The target is a methyl-accepting chemotaxis protein from Treponema phagedenis.

Target sequence: MSYKLSKKSEGLLQASSIIQNIASQTNLLAMNASIEAAHAGDSGKGFAVVAGEIRKLANETTIHGMEIAKILKETSEIINALKDSGKMAEQVFGSVFNLTNRFSTGKSYYAGNTRTEQT

Starting binder, a 69-residue minibinder: DSEALTPLIVVLKKLAAALRLLADMLKDQGFDSPKSKKILEIAEEIISALEPIIEVLEDIRDDDDDDDD

The predicted pose of the binder on its target:
């Protein structure tokens, strides 16, 4: 039923988490590379340019990854609300099933228990 | 939507290319320090992680785009 939406959301959710980790690692790598470029003097000038570009791209990755994560978070909240409604229905069916089984075996469950529901 | 995925895919591809260039420069300049070797290892690890992520995102985007050229 929601198979297409579920597949898409799960793939993106996992990718978003990995992408944020990758962006963090990449930012640290770029800092270390910039330090090495400074130590290399003239030999490190091209290295420094590339390290700076990597840091920019890591920051852009974080921004775009966060945009995707926001969309996924909103989608996940909707899915969780639907799951909670289904859990309530499942719990109600489970309770009815247990009561039916106890009645079938001749046992009464309300001996001594208070079953007042407050509304 | 697929429009939100395209900027991310483009940035990740650029990142992988920049990391590969960095790794090549480390090898070519003979940076032998333990720090340089560590940087190279991490760069290769990040490239290795980026490639499957880019493929997954392209798959998701292409699934939405309906190959209707």

All structures and binding effects here are model predictions, and experiments might show something different.

## Variant 1: F31E

The binder's F31 sits in the loop between its two helices and rests against target A40 and F47. With F31E, predicted binding is weaker. The glutamate finds no lasting contact with the target, probably because a charged side chain is a poor partner for this nonpolar patch. The starting sequence remains the working design.

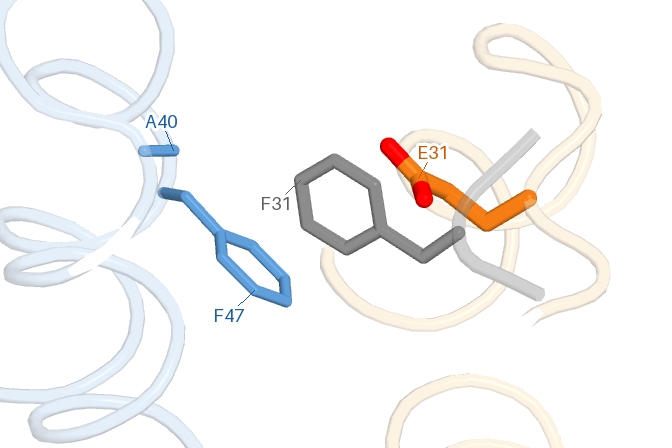
F31E beside target A40 and F47, with the old side chain in gray, the new one in orange and target residues in blue. These views use one predicted model apiece and draw its polar contacts as dashes; only those that persist from model to model count as bonds in the text.

## Variant 2: L12V

In the binder's first helix, L12 leans on target I19. Shortening it to valine leaves predicted binding about the same. V12 only grazes target I19 and T61, while binder L19 picks up target T26, which may offset the looser fit. The leucine stays.

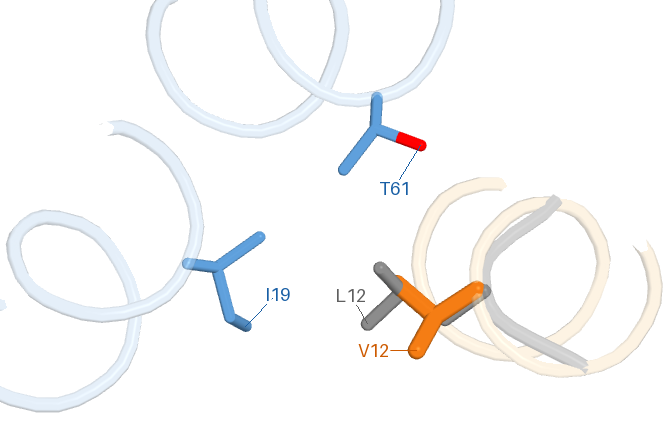
L12V with target I19 and T61.

## Variant 3: K35F

Binder K35, in the second helix, just brushes target E36. K35F ranks about level with the working design. The ring lies against target N32, I35 and E36, but added contact on this largely polar surface seems to be worth little. The mutation is not kept.

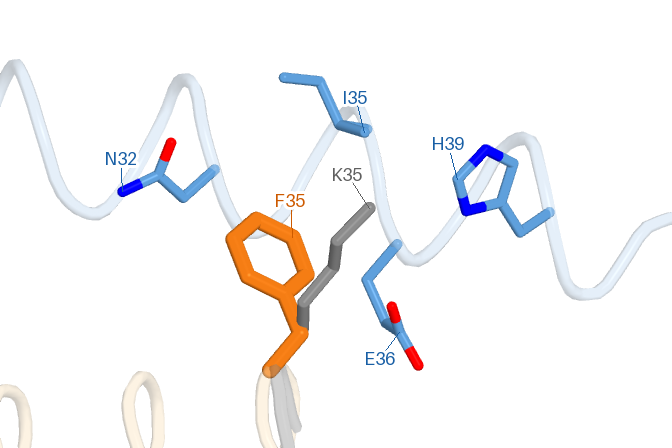
K35F near target N32, I35, E36 and H39.

## Variant 4: D1M

D1, at the binder's N-terminal tip, has no stable contact with the target. D1M is predicted to bind better. The methionine reaches target I71, and its flexible, nonpolar side chain likely extends the hydrophobic interface in a way aspartate cannot. This variant becomes the working design.

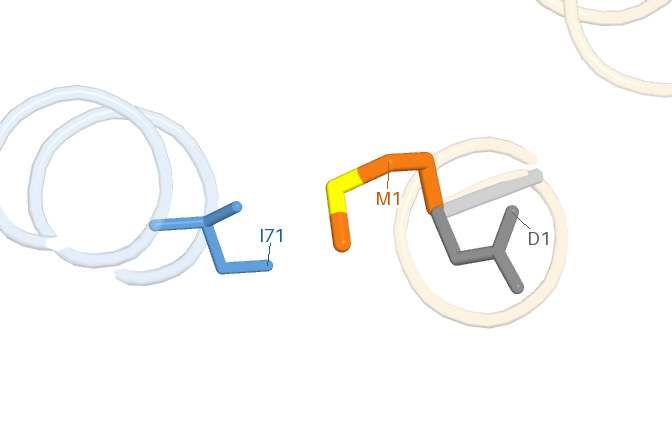
D1M and target I71.

## Variant 5: V56Y

Binder V56 lies in the second helix and does not consistently touch the target. Tyrosine here brings a predicted gain. Y56 settles over target G11 and A15, whose small size plausibly leaves room for a ring to lie against the helix. Binder L5 loses its contact with target L12, but the trade is favorable overall. The working design now carries D1M+V56Y.

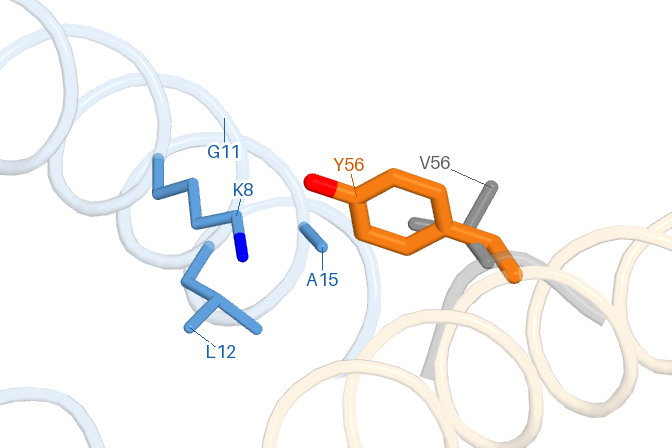
V56Y alongside target K8, G11, L12 and A15.

## Variant 6: F31W

In the working design, the binder's loop residue F31 touches target F47. Enlarging it to tryptophan makes little difference to predicted binding. W31 keeps target F47 and adds E36 and A40, while binder L22 loses target A33. Taken with the glutamate result, this suggests that an aromatic ring suits the site but extra size adds nothing. F31 is retained.

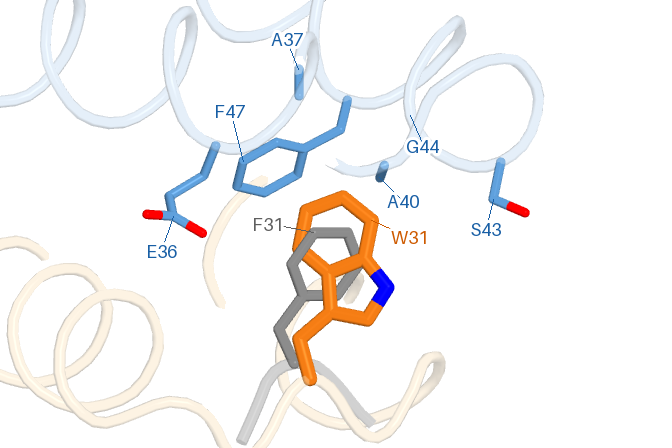
F31W among target E36, A37, A40, S43, G44 and F47.

## Variant 7: L15Y

Binder L15, midway along the first helix, nestles against target T26, I54 and L57. L15Y is predicted to bind much more weakly.

The tyrosine touches target I22, T26, L57, A58 and T61 and forms a hydrogen bond with T26, but it no longer meets I54. The surrounding interface shifts too: some contacts appear, while binder V11, L22 and I46 lose target L57, A33 and T26, respectively. The ring is probably too large for this central spot and disturbs how the helices fit. L15 stays.

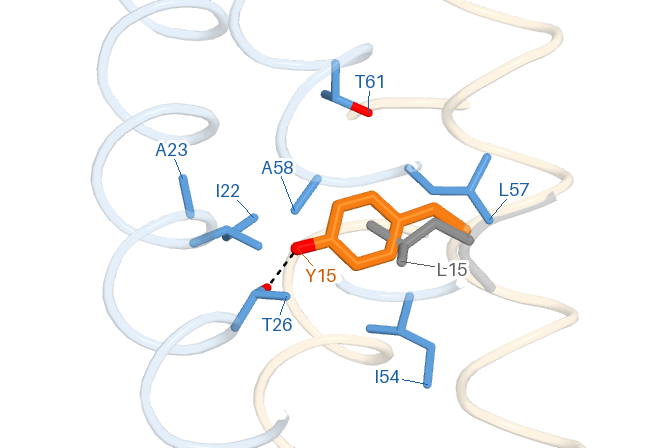
L15Y surrounded by target I22, A23, T26, I54, L57, A58 and T61.

## Variant 8: I46L

In the binder's second helix, I46 contacts target Q25 and T26. Swapping it for leucine has no clear effect on the ranking. L46 keeps those partners and also reaches target I22 and L29. The site appears to accept either shape of aliphatic side chain, and the working design keeps isoleucine.

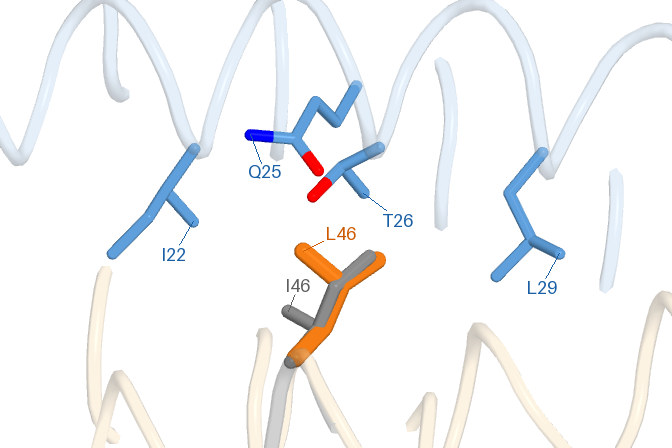
I46L with target I22, Q25, T26 and L29.

## Variant 9: L5S

Near the start of the binder's first helix, L5 sits against target I68. L5S produces a large predicted loss. Serine hardly reaches I68, and although binder L8 now touches that residue, binder V11 loses target L57 and binder L22 loses target A33. A small polar side chain likely removes a hydrophobic anchor that helps seat the whole helix. The mutation is dropped.

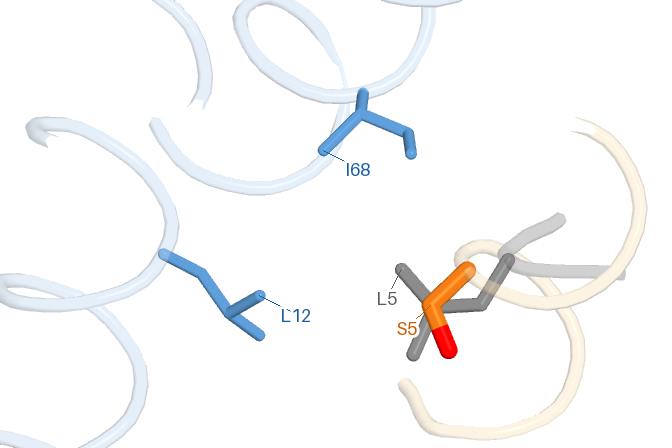
L5S next to target L12 and I68.

## Variant 10: K14R

Binder K14, in the first helix, lies along target L57. With arginine in its place, predicted binding is essentially unchanged. R14 touches the same leucine, presumably because both side chains offer a nonpolar stalk below the charged tip. Lysine stays.

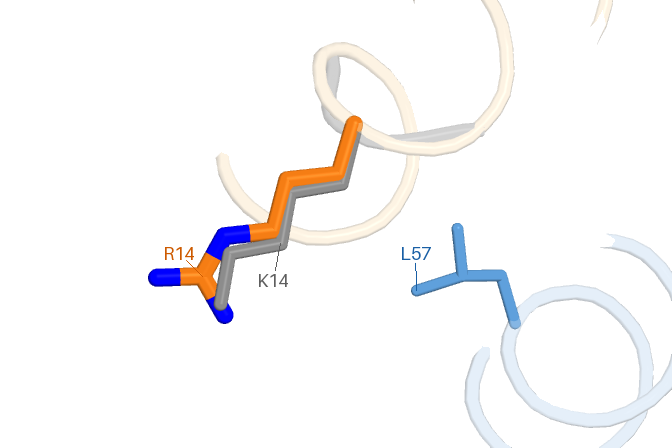
K14R beside target L57.

## Variant 11: K35G

In the working design, binder K35 rests on target E36. Removing the side chain with K35G gives about the same ranking. Glycine makes only glancing contact with E36, which gains a hydrogen bond from binder S36. Either the lysine contributes little despite its complementary charge, or the new bond makes up for it. The working design is unchanged.

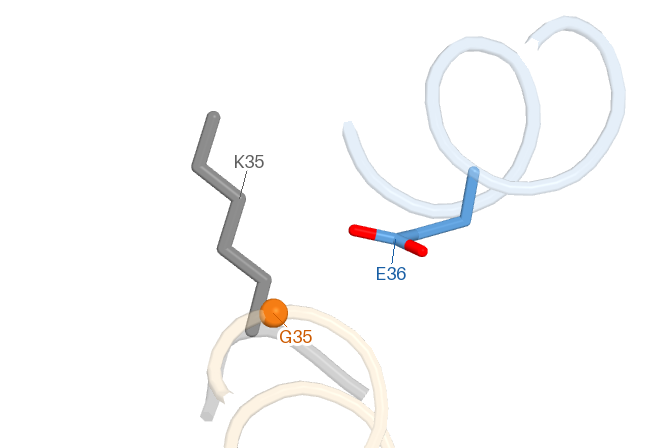
K35G and target E36.

## Variant 12: L22F

Binder L22, late in the first helix, fits among target A33, F47, V50 and I54. L22F is predicted to bind worse. Phenylalanine has the same partners, but elsewhere on the helix binder V11, A18 and L21 lose target L57, I54 and V50, respectively. The bulkier ring may prop the helix away from the target. L22 is kept.

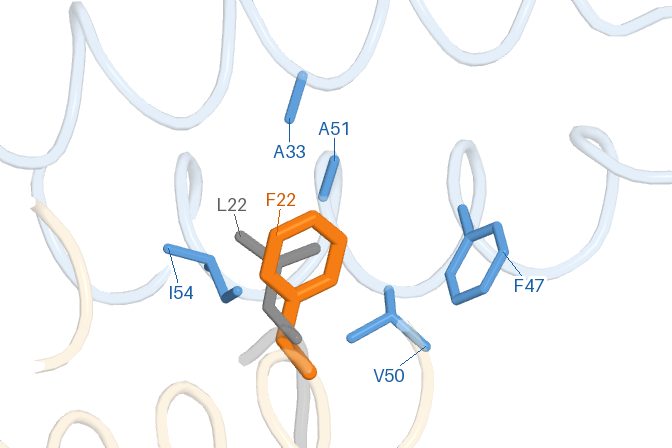
L22F among target A33, F47, V50, A51 and I54.

## Variant 13: L5Y

This mutation puts a tyrosine at binder position 5, where leucine contacts target I68. The variant ranks worse. Y5 touches target L12 instead of I68, and binder Y56 gains a hydrogen bond to the backbone of target G11. Both serine and tyrosine weaken or lose the I68 contact, which suggests that leucine's fit there matters more than size alone. L5 remains.

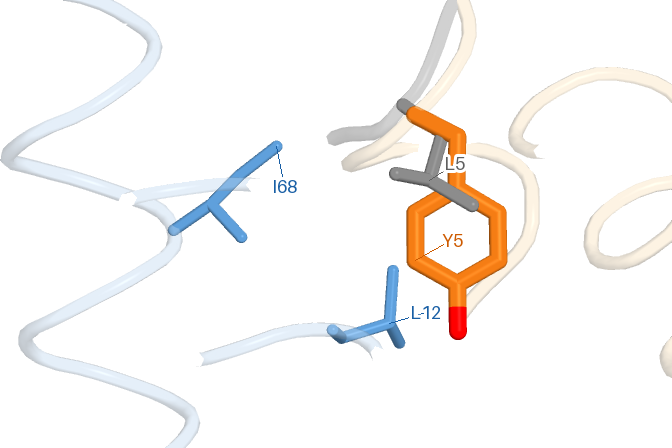
L5Y with target L12 and I68.

## Variant 14: A43Y

Binder A43, in the second helix, lightly touches target L29. Predicted binding is far weaker with A43Y. No reliable bound pose emerges, so the tyrosine's contacts cannot be described. One possibility is that there is no room for a ring between the binder helix and the target. Alanine stays.

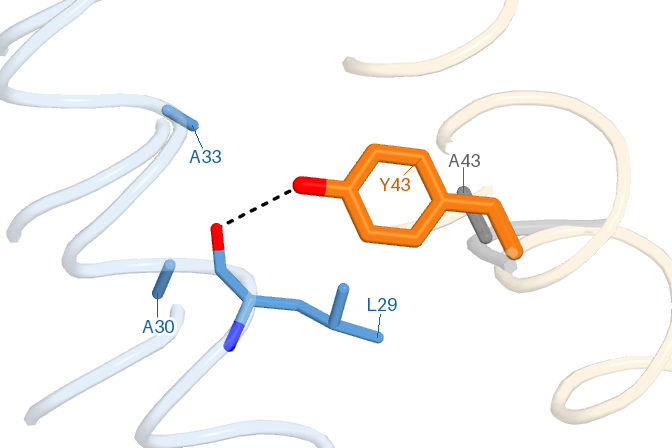
A43Y near target L29, A30 and A33.

## Variant 15: K35L

Here leucine replaces binder K35, the neighbor of target E36. The result is neither a predicted gain nor a loss. L35 contacts target N32 and E36, and binder S36 again forms a hydrogen bond with E36. With phenylalanine, glycine and leucine all ranking like lysine, this position seems to have little say in the interface. The mutation is not carried forward.

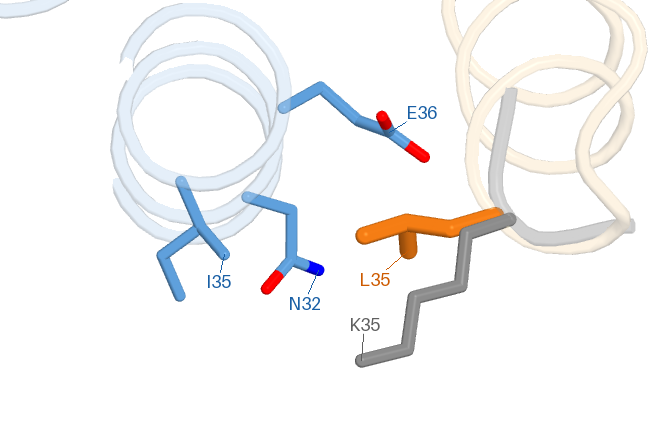
K35L beside target N32, I35 and E36.

## Variant 16: L22I

L22I keeps the size of the binder leucine that sits among target A33, F47, V50 and I54, but moves its branch closer to the backbone. Predicted binding is weaker. I22 of the binder holds on to target F47, V50 and I54 and gains A51, but loses A33. Since phenylalanine also ranks worse, the pocket appears to select for leucine's particular shape, and L22 stays.

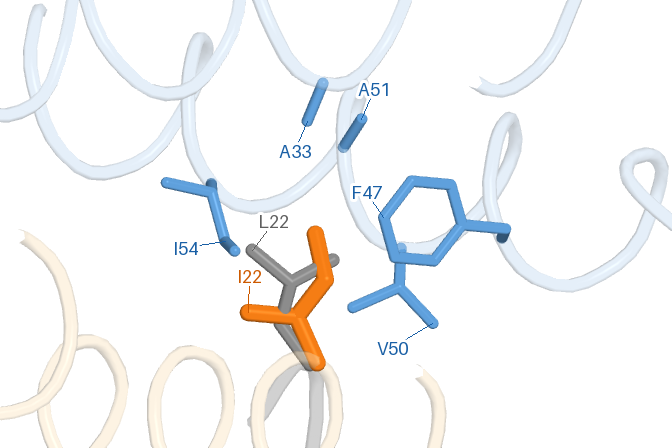
L22I with target A33, F47, V50, A51 and I54.

## Variant 17: L15W

Tryptophan now takes the place of binder L15, which contacts target T26, I54 and L57. This variant ranks far worse.

W15 spreads across target I22, A23, T26, L57, A58 and T61 and forms a hydrogen bond with T26, but like tyrosine it loses I54. Binder L12 and I46 gain contacts, while binder I39 loses target A33 and binder Y56 loses target A15. Both large rings seem to crowd the center of the interface, at a cost that the hydrogen bond does not repay. The leucine is retained.

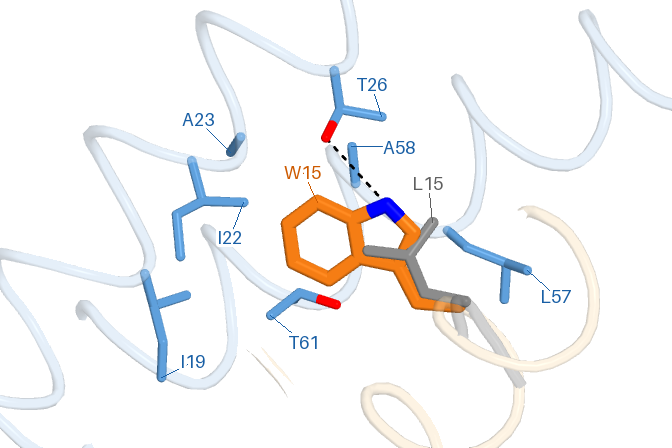
L15W surrounded by target I19, I22, A23, T26, L57, A58 and T61.

## Variant 18: A43Q

Glutamine replaces binder A43, which only skims target L29. The predicted loss is large. Q43 makes fuller contact with L29, but binder L22 and I39 both lose target A33. As even a flexible side chain fares badly, the likeliest reading for both glutamine and tyrosine is that this position needs to stay small so that its neighbors can reach the target. A43 is kept.

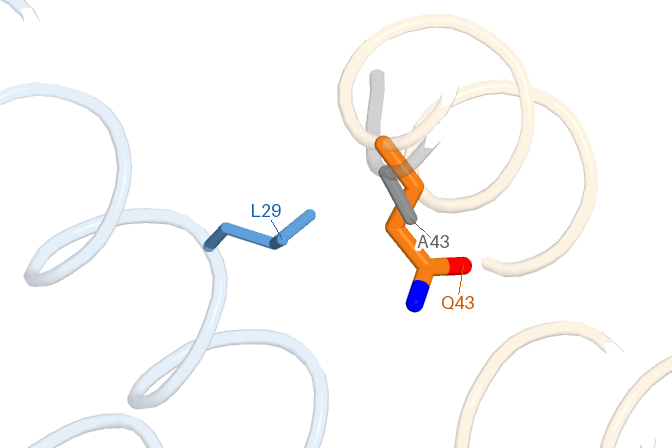
A43Q against target L29.

## What the predictions favor

The best design overall is D1M+V56Y, which is predicted to bind far better than the starting binder and has a confidently modelled interface.

Final sequence: MSEALTPLIVVLKKLAAALRLLADMLKDQGFDSPKSKKILEIAEEIISALEPIIEYLEDIRDDDDDDDD

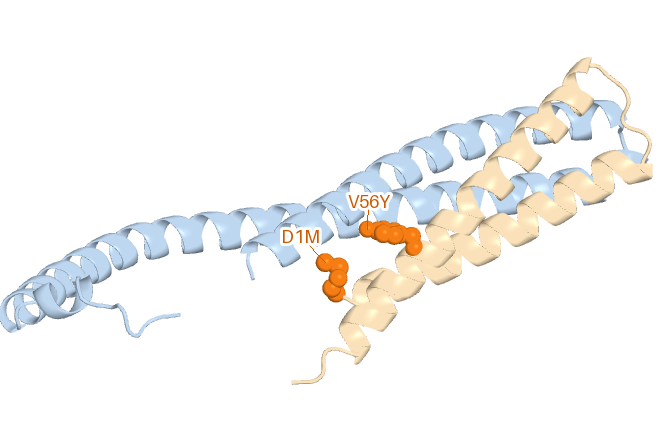
The final complex, with the target in pale blue, the binder in pale orange and the side chains that differ from the start as orange spheres.

The predictions favor a binder that covers the target's long, mostly hydrophobic helical surface with closely fitting nonpolar side chains. On the binder's first helix, leucine is the preferred residue among those tried at position 5, against target I68; at 15, against target T26, I54 and L57; and at 22, among target A33, F47, V50 and I54. Binder position 31 favors an aromatic ring beside target F47, and position 43 favors a small alanine opposite target L29. Other modelled contacts, including binder I39 around target A33 and the salt bridge from binder D64 to target K8, were not tested directly.

Both predicted gains come from positions that had no stable target contact: methionine at binder position 1 reaches target I71, and tyrosine at 56 covers target G11 and A15. Binder positions 12, 14 and 46 tolerate the conservative swaps tried, and position 35 accepts very different side chains.

The changes to avoid are large rings at binder position 15, added bulk at 43, a different shape at 5 or 22, and small polar or charged replacements for the hydrophobic residues at 5 and 31. A side chain that touches more of this target can still rank worse, particularly when its neighbors lose their own contacts.